User: The target is a Rieske domain-containing protein from Microbacterium.

Target sequence: MTLVARPETDRPETAAPAAGSASGWVRVCALSDLEVERGRAALLGGATQVALFLLTDGTVRAVSNYDPYGGANVLSRGIVGTKSLGNTATPSGNTPPGYSDDDGAREDVPTIASPLHKQAWDLRTGMVVETQGKDARDIPVFPVAVSDGDVYIKWDGARS

Starting nanobody sequence: EVQLVESGGGVVQPGGSLRLSCAASGFTISSNIMYWYRQAAGIERELIASINFLGRTNYVKSVKGRFTISRDNSENTMYLQMNSLRAEDTGLYYCAKPEVLYSDPEYGPFPSKDYWGQGTLVTVSS

Backbone model:
Amino acid sequence: MTLVARPETDRPETAAPAAGSASGWVRVCALSDLEVERGRAALLGGATQVALFLLTDGTVRAVSNYDPYGGANVLSRGIVGTKSLGNTATPSGNTPPGYSDDDGAREDVPTIASPLHKQAWDLRTGMVVETQGKDARDIPVFPVAVSDGDVYIKWDGARS
Amino acid sequence: EVQLVESGGGVVQPGGSLRLSCAASGFTISSNIMYWYRQAAGIERELIASINFLGRTNYVKSVKGRFTISRDNSENTMYLQMNSLRAEDTGLYYCAKPEVLYSDPEYGPFPSKDYWGQGTLVTVSS
């Protein structure tokens, strides 16, 4: 078990990311709107679909909803899982900004598997971890912030 | 205004127990990750335990199995039950919450703005 606590910066407290401010942070939902290991789609700026995932460790991840293999916005309907990435030294804790304490030599990463053809991606990085025999196609990820029960995504289109 | 008030500290013999309280106002404990820190004299504050909004808890190795973090959402209060206390547990204990919790570790180096209580003193001596 890894203790995780990272102090955050002079952030949404001074900016208004909850209001879609110039800081690039946009409020997308209440944390209570998310269910553990069930994806939720969100539409940013009327056009950009993201998939939100609340994980069992309380971490919220955001990736593009677009499945580049299947050609459709479906990743929010996929299956959350884990995959061992042998020999990585990355901490196993997926709690938002945290410390790792006495982890092993291997890493289990949270994944999202497409409901269409079962390709899967690392939810932290968007790197494909299961291609089902096809070329590698990574997906975009979006930084997430949680402040007092509200979920924010950093999205470049919020600057308009 | 966010406020955190610790209580329950005191003097206790080795092997004894104490229960610390962290009463919160200005925000809802159940919507936040909450932390306990401690600070011995001349040493930096050490994170020792956390509880997130799902109720998942984490502990550092030095307290795991001896300390239990919990909360009472109807009282908006977090607790730290400390058992099997040792001299090295002596220190000033703080509860804290982050203003913002980031998923991306690349945002983690940003200067943080946390809310802290005033601390409650725990002394373990025979």
């Amino acid at each position: 078990m890894t203790l995780v606590a990272r102090p955050e910066t002079d952030r949404p407290e001074t900016a208004a990311p909850a209001a879609g401010s110039a800081s690039g942070w946009v409020r997308v939902c209440a944390l209570s709107d998310l269910e553990v290991e069930r994806g939720r789609a969100a539409l940013l700026g009327g056009a950009t679909q993201v998939a939100l995932f609340l994980l069992t460790d309380g971490t919220v991840r955001a990736v593009s909803n677009y499945d580049p293999y299947g050609g459709a916005n479906v990743l929010s309907r996929g299956i959350v899982g884990t995959k061992s990435l042998g020999n990585t030294a990355t901490p196993s804790g997926n709690t938002p900004p945290g410390y790792s304490d006495d982890d092993g030599a291997r890493e289990d990463v949270p994944t999202i598997a497409s409901p269409l053809h079962k390709q899967a991606w690392d939810l932290r990085t968007g790197m494909v971890v299961e291609t089902q025999g096809k070329d590698a196609r990574d997906i975009p990820v979006f930084p997430v912030a949680v402040s007092d029960g509200d979920v924010y995504i950093k999205w470049d289109g919020a600057r308009s | 205004e966010v406020q955190l008030v610790e209580s329950g500290g005191g003097v206790v013999q080795p092997g004894g127990s104490l229960r610390l309280s962290c009463a919160a106002s200005g925000f809802t404990i159940s919507s936040n990750i909450m932390y306990w820190y401690r600070q011995a004299a001349g040493i930096e504050r050490e994170l020792i335990a956390s509880i997130n909004f799902l109720g998942r808890t984490n502990y550092v190795k030095s307290v795991k199995g001896r300390f239990t973090i919990s909360r009472d959402n109807s009282e908006n209060t977090m607790y730290l039950q400390m058992n099997s206390l040792r001299a090295e547990d002596t220190g000033l204990y703080y509860c804290a919450k982050p203003e913002v919790l980031y998923s991306d570790p690349e945002y983690g180096p940003f200067p943080s703005k946390d809310y802290w209580g005033q601390g409650t003193l725990v002394t373990v001596s025979s």

Every structure here is modelled, so each effect on binding is a prediction rather than a measurement. What does Val100→Ile do in the nanobody?

Advisor: The modelled interface is essentially unchanged. In CDR3, valine and isoleucine both rest against target Pro12, so the extra methyl group appears to add little. The binder shifts, and its Glu99 and Tyr107 lose contact with target Glu13 and Trp25, respectively. The starting sequence remains the current lead.

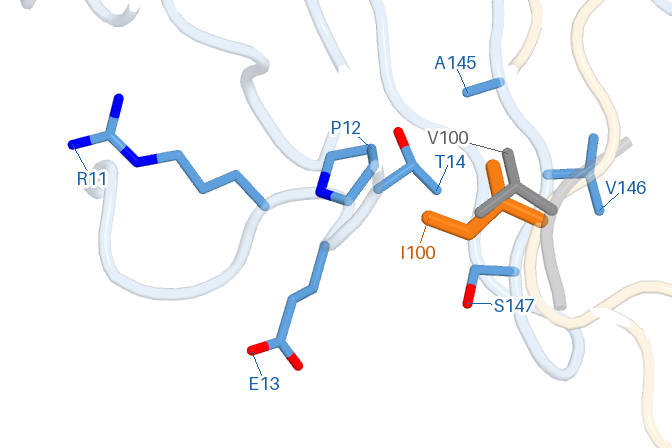
Val100→Ile, with the old side chain gray, the new one orange, and target residues including Pro12, Glu13 and Ala145 blue. The close-ups each come from a single predicted structure, whose polar contacts are dashed; a bond that most other predictions lack is treated as absent in the text.

User: What about Leu101→Phe + Pro111→Leu?

Advisor: This CDR3 pair is predicted to stabilize the complex. Phe101 keeps leucine's backbone hydrogen bond to target Val146 and adds packing against Thr59 and Asn94. Leu111 grazes target Val4 and Arg6, where proline had no steady partner. The binder also resettles, separating its Glu99 from the like-charged target Glu13. Added packing and less repulsion could both help, though neither substitution can be credited alone. Both enter the current lead.

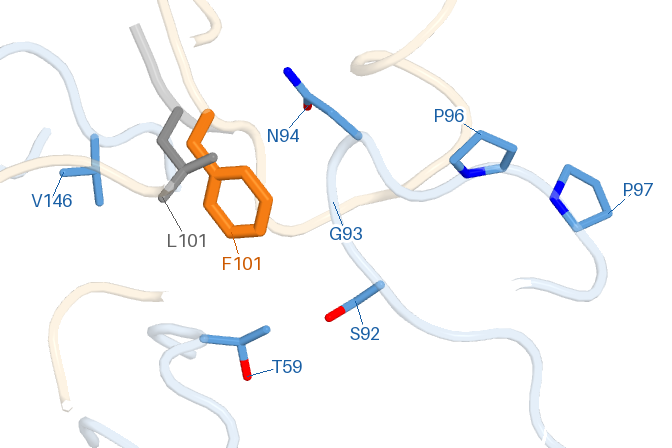
Leu101→Phe beside target Thr59, Asn94 and Val146.

User: How does Leu54→Gly fare?

Advisor: The modelled interface deteriorates sharply. This CDR2 leucine lies against target Val36, Thr56 and Gly58, and the mutant cannot be placed reliably on the target. Glycine removes the hydrophobic side chain and loosens the backbone, either of which could be responsible. Leucine stays.

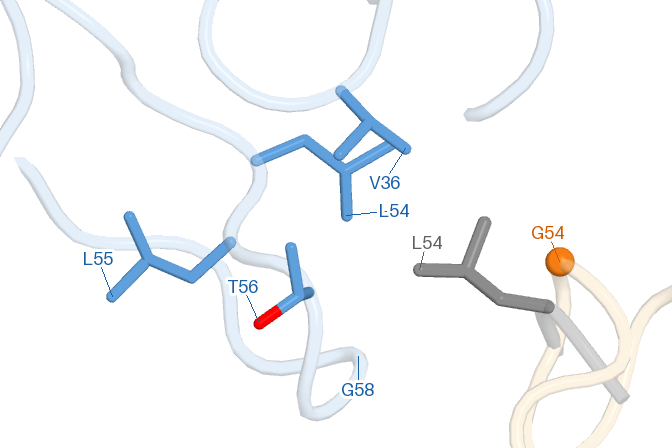
Leu54→Gly with target Val36, Thr56 and Gly58.

User: And Phe53→Trp, next door?

Advisor: The modelled interface improves. Phenylalanine touches target Leu31 and Gly58; tryptophan keeps both, reaches Val146 and hydrogen-bonds to the Gly58 backbone. Its larger ring and NH donor seem to suit a hydrophobic patch bordered by exposed backbone. Binder Asn32 also gains a hydrogen bond to target Asp148. Trp53 joins the current lead.

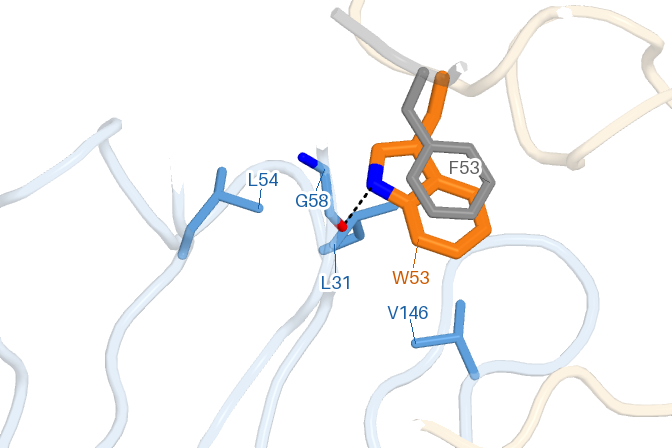
Phe53→Trp among target Leu31, Leu54, Gly58 and Val146.

User: What happens with Pro109→Ala?

Advisor: It is predicted to destabilize the complex. This CDR3 proline has no consistent target contact, and alanine only brushes target Val4. Binder Tyr107, however, comes away from target Pro143. Proline may help indirectly by holding the loop's shape, and it is retained.

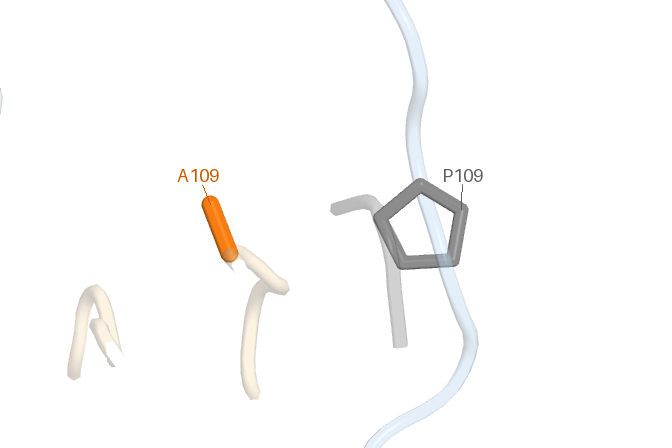
Pro109→Ala, with the old binder laid onto the new pose and no target residue close enough to draw.

User: What does Ser103→Phe do?

Advisor: This substitution is predicted to stabilize the complex. In CDR3, Ser103 hydrogen-bonds with target Val60, Arg61 and Val144. Phenylalanine keeps only the backbone bond to Val144, but lays its ring against target Thr59, Val60, Val144 and Val146. Covering this valine-rich surface appears to be worth more than the lost polar contacts. The mutant becomes the current lead.

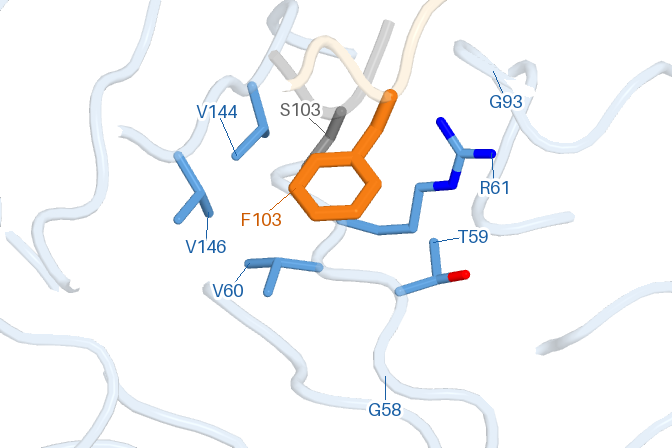
Ser103→Phe with target Thr59, Val60, Arg61, Val144 and Val146.

User: How about Leu54→Ile + Phe101→Trp?

Advisor: Together they make the modelled interface deteriorate. Ile54 gives up target Val36 and picks up target Leu54 and Asp57. Trp101 keeps the backbone bond to target Val146 and spreads over Thr59, Val60, Asn94, Val144 and Val146. Broader contact is evidently not enough: isoleucine's branching or tryptophan's bulk may fit poorly, but the effects cannot be separated. Neither is kept.

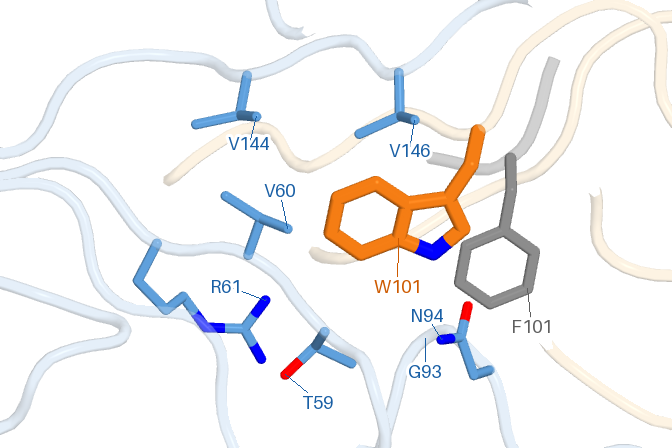
Phe101→Trp near target Thr59, Val60, Asn94 and Val146.

User: What is the effect of Asp104→Phe?

Advisor: It is predicted to destabilize the complex severely. The CDR3 aspartate only skims target Arg61 and Pro143, whereas Phe104 packs against target Pro12 and Pro143 and bonds to Arg61 through its backbone. Elsewhere, binder Ser31 loses its backbone hydrogen bond to target Gly149, and binder Phe103 leaves target Val146. The ring may be accommodated at the expense of the wider fit. Asp104 stays.

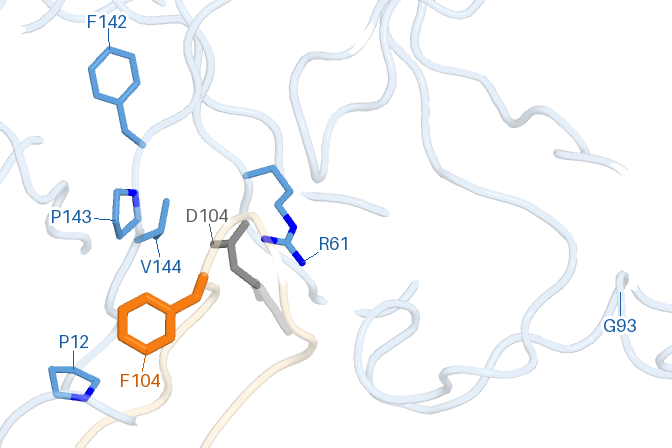
Asp104→Phe alongside target Pro12, Arg61 and Pro143.

User: And Phe27→Tyr + Tyr102→Thr?

Advisor: Here the modelled interface deteriorates. Position 27, in CDR1, just grazes target Asp148 with either ring. In CDR3, Tyr102 lies against target Trp25 and Ala145; threonine keeps Ala145 and adds hydrogen bonds to target Asn94 and Val144, but loses Trp25. That missing aromatic contact is a plausible cause, although Tyr27 may contribute. The current lead stands.

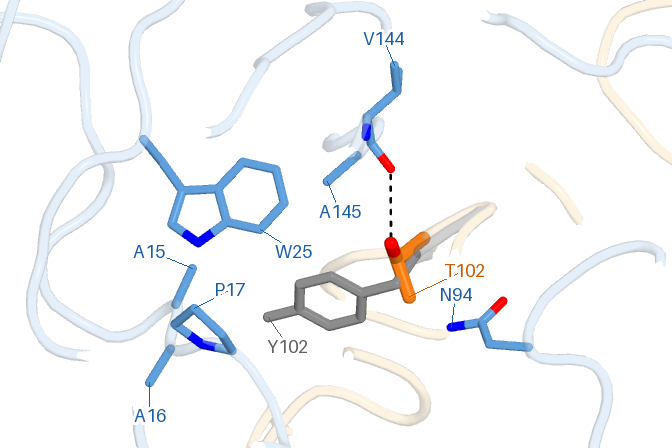
Tyr102→Thr with target Trp25, Asn94, Val144 and Ala145.

User: What comes of Trp53→Asp + Tyr102→Trp?

Advisor: The pair is predicted to destabilize the complex greatly, and no dependable binding arrangement emerges. Aspartate puts a charge where Trp53 covered target Leu31 and Val146, which is probably costly. Trp102 might also be too large for tyrosine's place against target Trp25 and Ala145. Either could be responsible, and both are dropped.

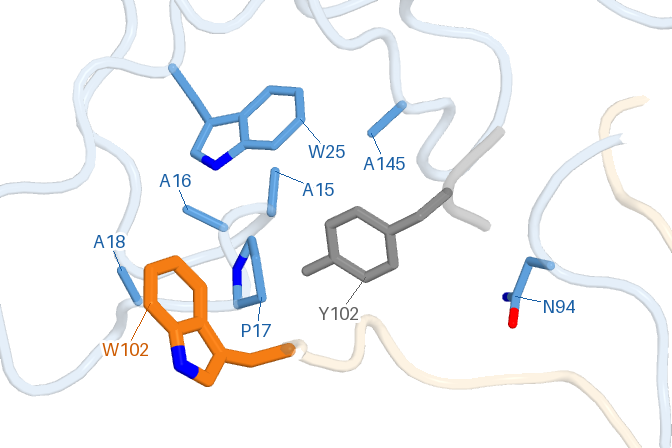
Tyr102→Trp near target Pro17, Trp25 and Ala145, with the mutant laid onto the earlier design's pose.

User: What about Phe27→Leu by itself?

Advisor: The modelled interface deteriorates drastically, leaving the binder's placement uncertain. Phe27 makes only glancing contact with target Asp148, so contacts do not explain this. Its ring may support CDR1 from within the nanobody in a way leucine cannot. Phenylalanine remains.

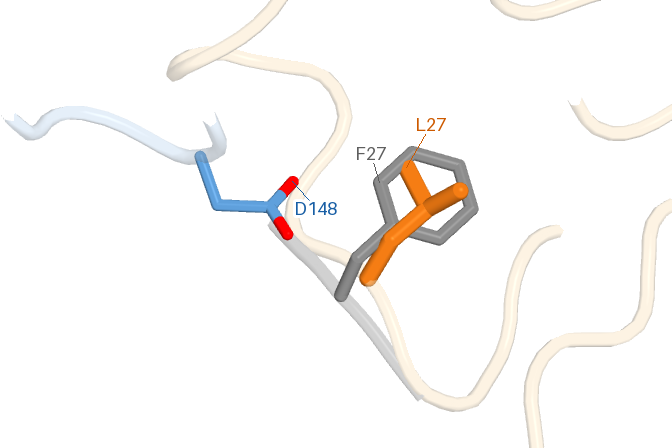
Phe27→Leu near target Asp148, with the mutant laid onto the earlier design's pose.

User: How does Leu111→Pro + Asp114→Phe turn out?

Advisor: The modelled interface improves, making this mutant the current lead, with the starting proline back at 111. Neither CDR3 position contacts the target steadily before or after, and binder Phe103 even loses target Val146, so the contacts offer no explanation. A change in loop shape or charge is possible, but cannot be assigned to either substitution.

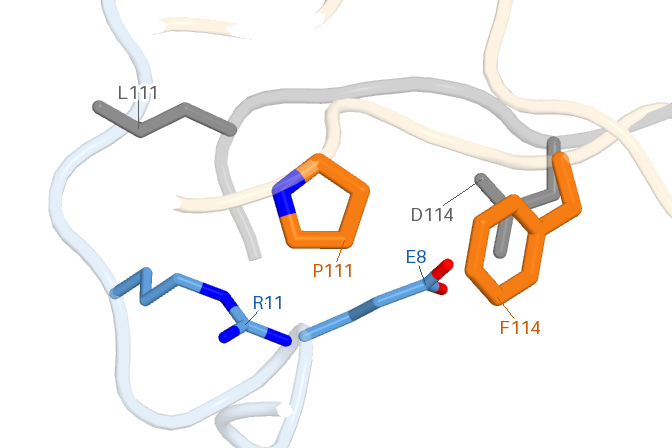
Leu111→Pro + Asp114→Phe near target Glu8 and Arg11, with the old binder laid onto the new pose.

User: What does Pro105→Tyr + Tyr107→Asp do?

Advisor: This CDR3 mutant is predicted to destabilize the complex. Pro105 nestles against target Val141, Phe142 and Pro143, and tyrosine holds none of those contacts. Asp107 brushes target Ser92 and Asn94, where Tyr107 had no steady partner. Losing proline's compact hydrophobic fit seems the likelier cause, though it is not isolated, and a new hydrogen bond from binder Ser50 to target Tyr99 does not compensate. Neither substitution carries forward.

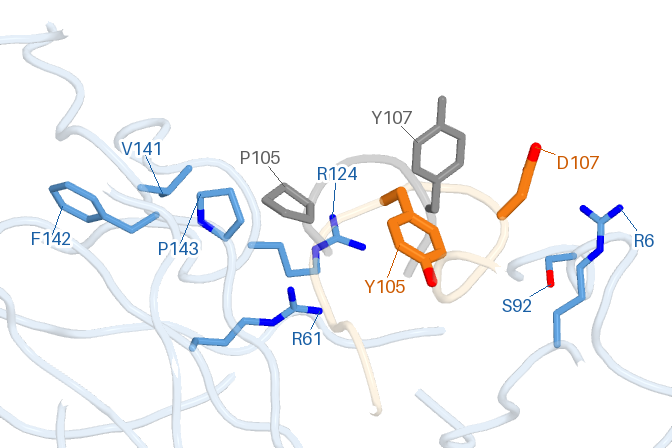
Pro105→Tyr + Tyr107→Asp with target Ser92, Val141, Phe142 and Pro143.

User: And Phe114→His?

Advisor: Predicted stability stays about level. Neither ring engages the target consistently, although binder Tyr102 gains a hydrogen bond to target Thr14. Position 114 therefore does not seem to need phenylalanine specifically, but the current lead keeps it.

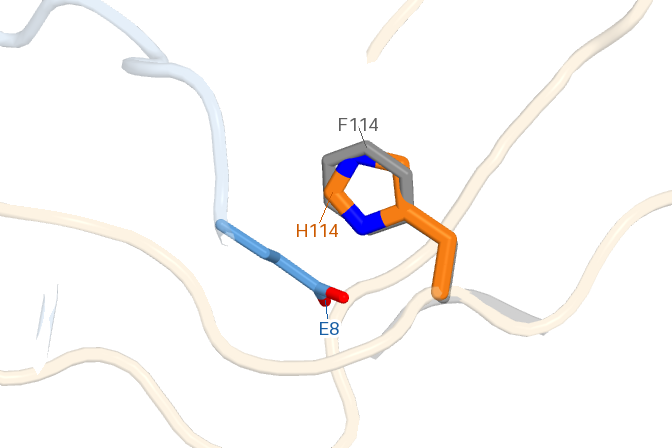
Phe114→His near target Glu8.

User: What happens with Pro111→Glu?

Advisor: The modelled interface is neither better nor worse. Proline has no regular partner, and glutamate only grazes target Arg11. The opposite charges form no steady salt bridge, which may be why little changes. Pro111 stays.

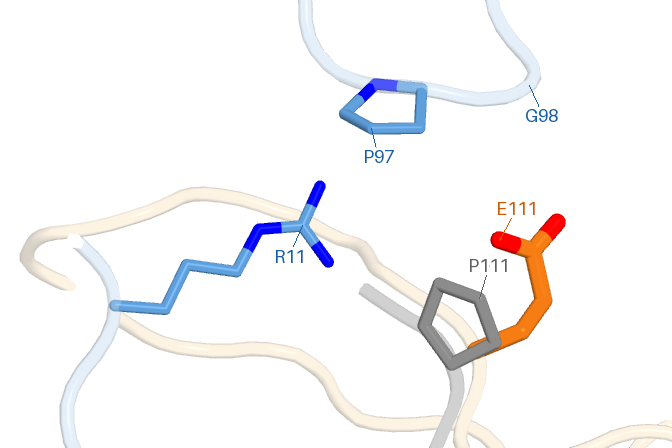
Pro111→Glu beside target Arg11, Pro97 and Gly98.

User: How about Phe103→Pro?

Advisor: Proline is predicted to destabilize the complex strongly. It still touches target Thr59 and Val144, but loses Val60 and the backbone hydrogen bond to Val144. Proline has no backbone NH to donate, so it probably disrupts the pairing of CDR3 with this target strand. Binder Pro105 also lifts off target Val141, Phe142 and Pro143. Phe103 is retained.

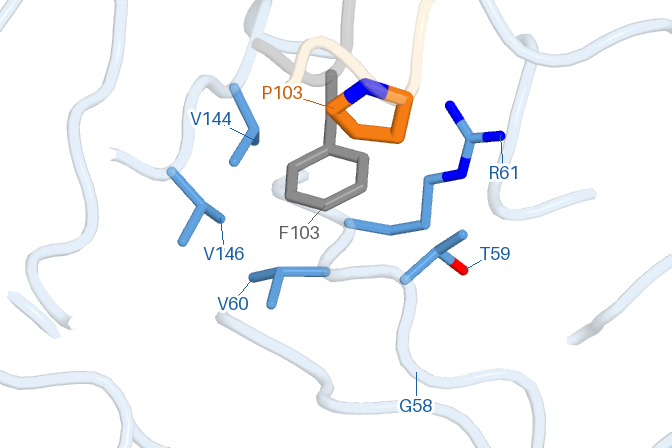
Phe103→Pro with target Thr59, Val60 and Val144.

User: What is the effect of Asn52→Thr?

Advisor: There is little change in predicted stability. The CDR2 asparagine hydrogen-bonds to the backbone of target Asp57, which threonine merely brushes. The bond appears dispensable, perhaps because water can replace it. The current lead keeps Asn52.

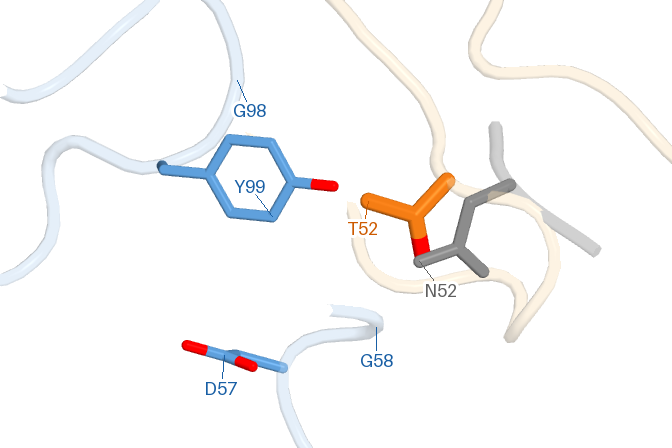
Asn52→Thr near target Asp57, Gly58 and Tyr99.

User: And Tyr107→Trp?

Advisor: The modelled interface holds about even. Tryptophan reaches target Asp10, Arg11 and Pro12, whereas tyrosine has no lasting contact in the current lead. This stretch near the target's N-terminus may be too mobile to reward extra packing. Tyr107 stays.

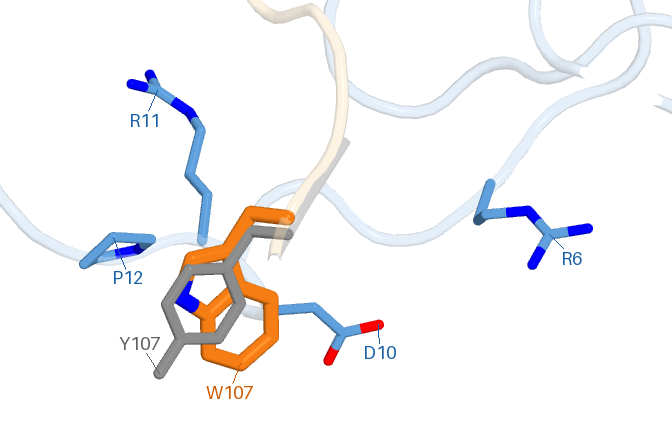
Tyr107→Trp beside target Asp10, Arg11 and Pro12.

User: Which design ranks best overall, and what does this target want from a binder?

Advisor: The best carries Phe53→Trp + Leu101→Phe + Ser103→Phe + Asp114→Phe, and its modelled interface improves greatly over the start.

Its sequence is: EVQLVESGGGVVQPGGSLRLSCAASGFTISSNIMYWYRQAAGIERELIASINWLGRTNYVKSVKGRFTISRDNSENTMYLQMNSLRAEDTGLYYCAKPEVFYFDPEYGPFPSKFYWGQGTLVTVSS

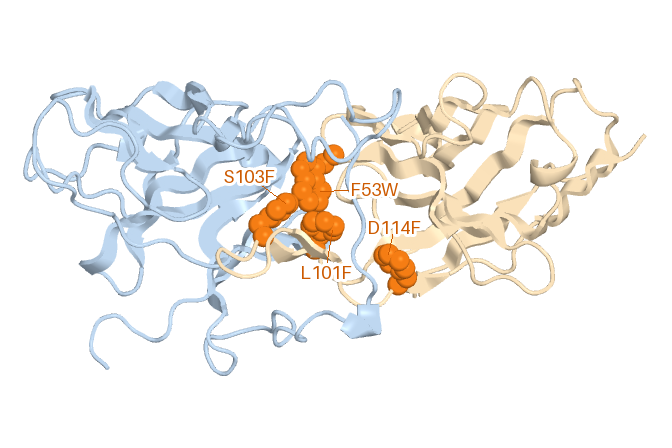
The whole final complex, with the target pale blue, the binder pale orange and the side chains that differ from the start as orange spheres.

The predictions favor a CDR3 that pairs with the target's strand, through backbone hydrogen bonds from binder positions 99, 101 and 103 to target Ser147, Val146 and Val144. Around that pairing they favor rings, most clearly Phe103 over target Thr59, Val60 and Val144. Binder Phe101, Tyr102 against target Trp25, and Pro105 against target Val141 to Pro143 also look favorable, though that evidence comes from paired substitutions.

In CDR2, they favor large hydrophobic side chains: Trp53 covering target Leu31 and Val146 while bonding to the Gly58 backbone, and binder Leu54 against target Val36. Binder Phe27, Asp104 and Pro109 are worth preserving despite little direct contact, while positions 52, 100, 107, 111 and 114 each tolerate an alternative.

The predictions argue against proline at 103, glycine at 54, phenylalanine at 104, leucine at 27 and probably a charge at 53. They favor added bulk where it covers a hydrophobic patch and leaves the backbone pairing intact.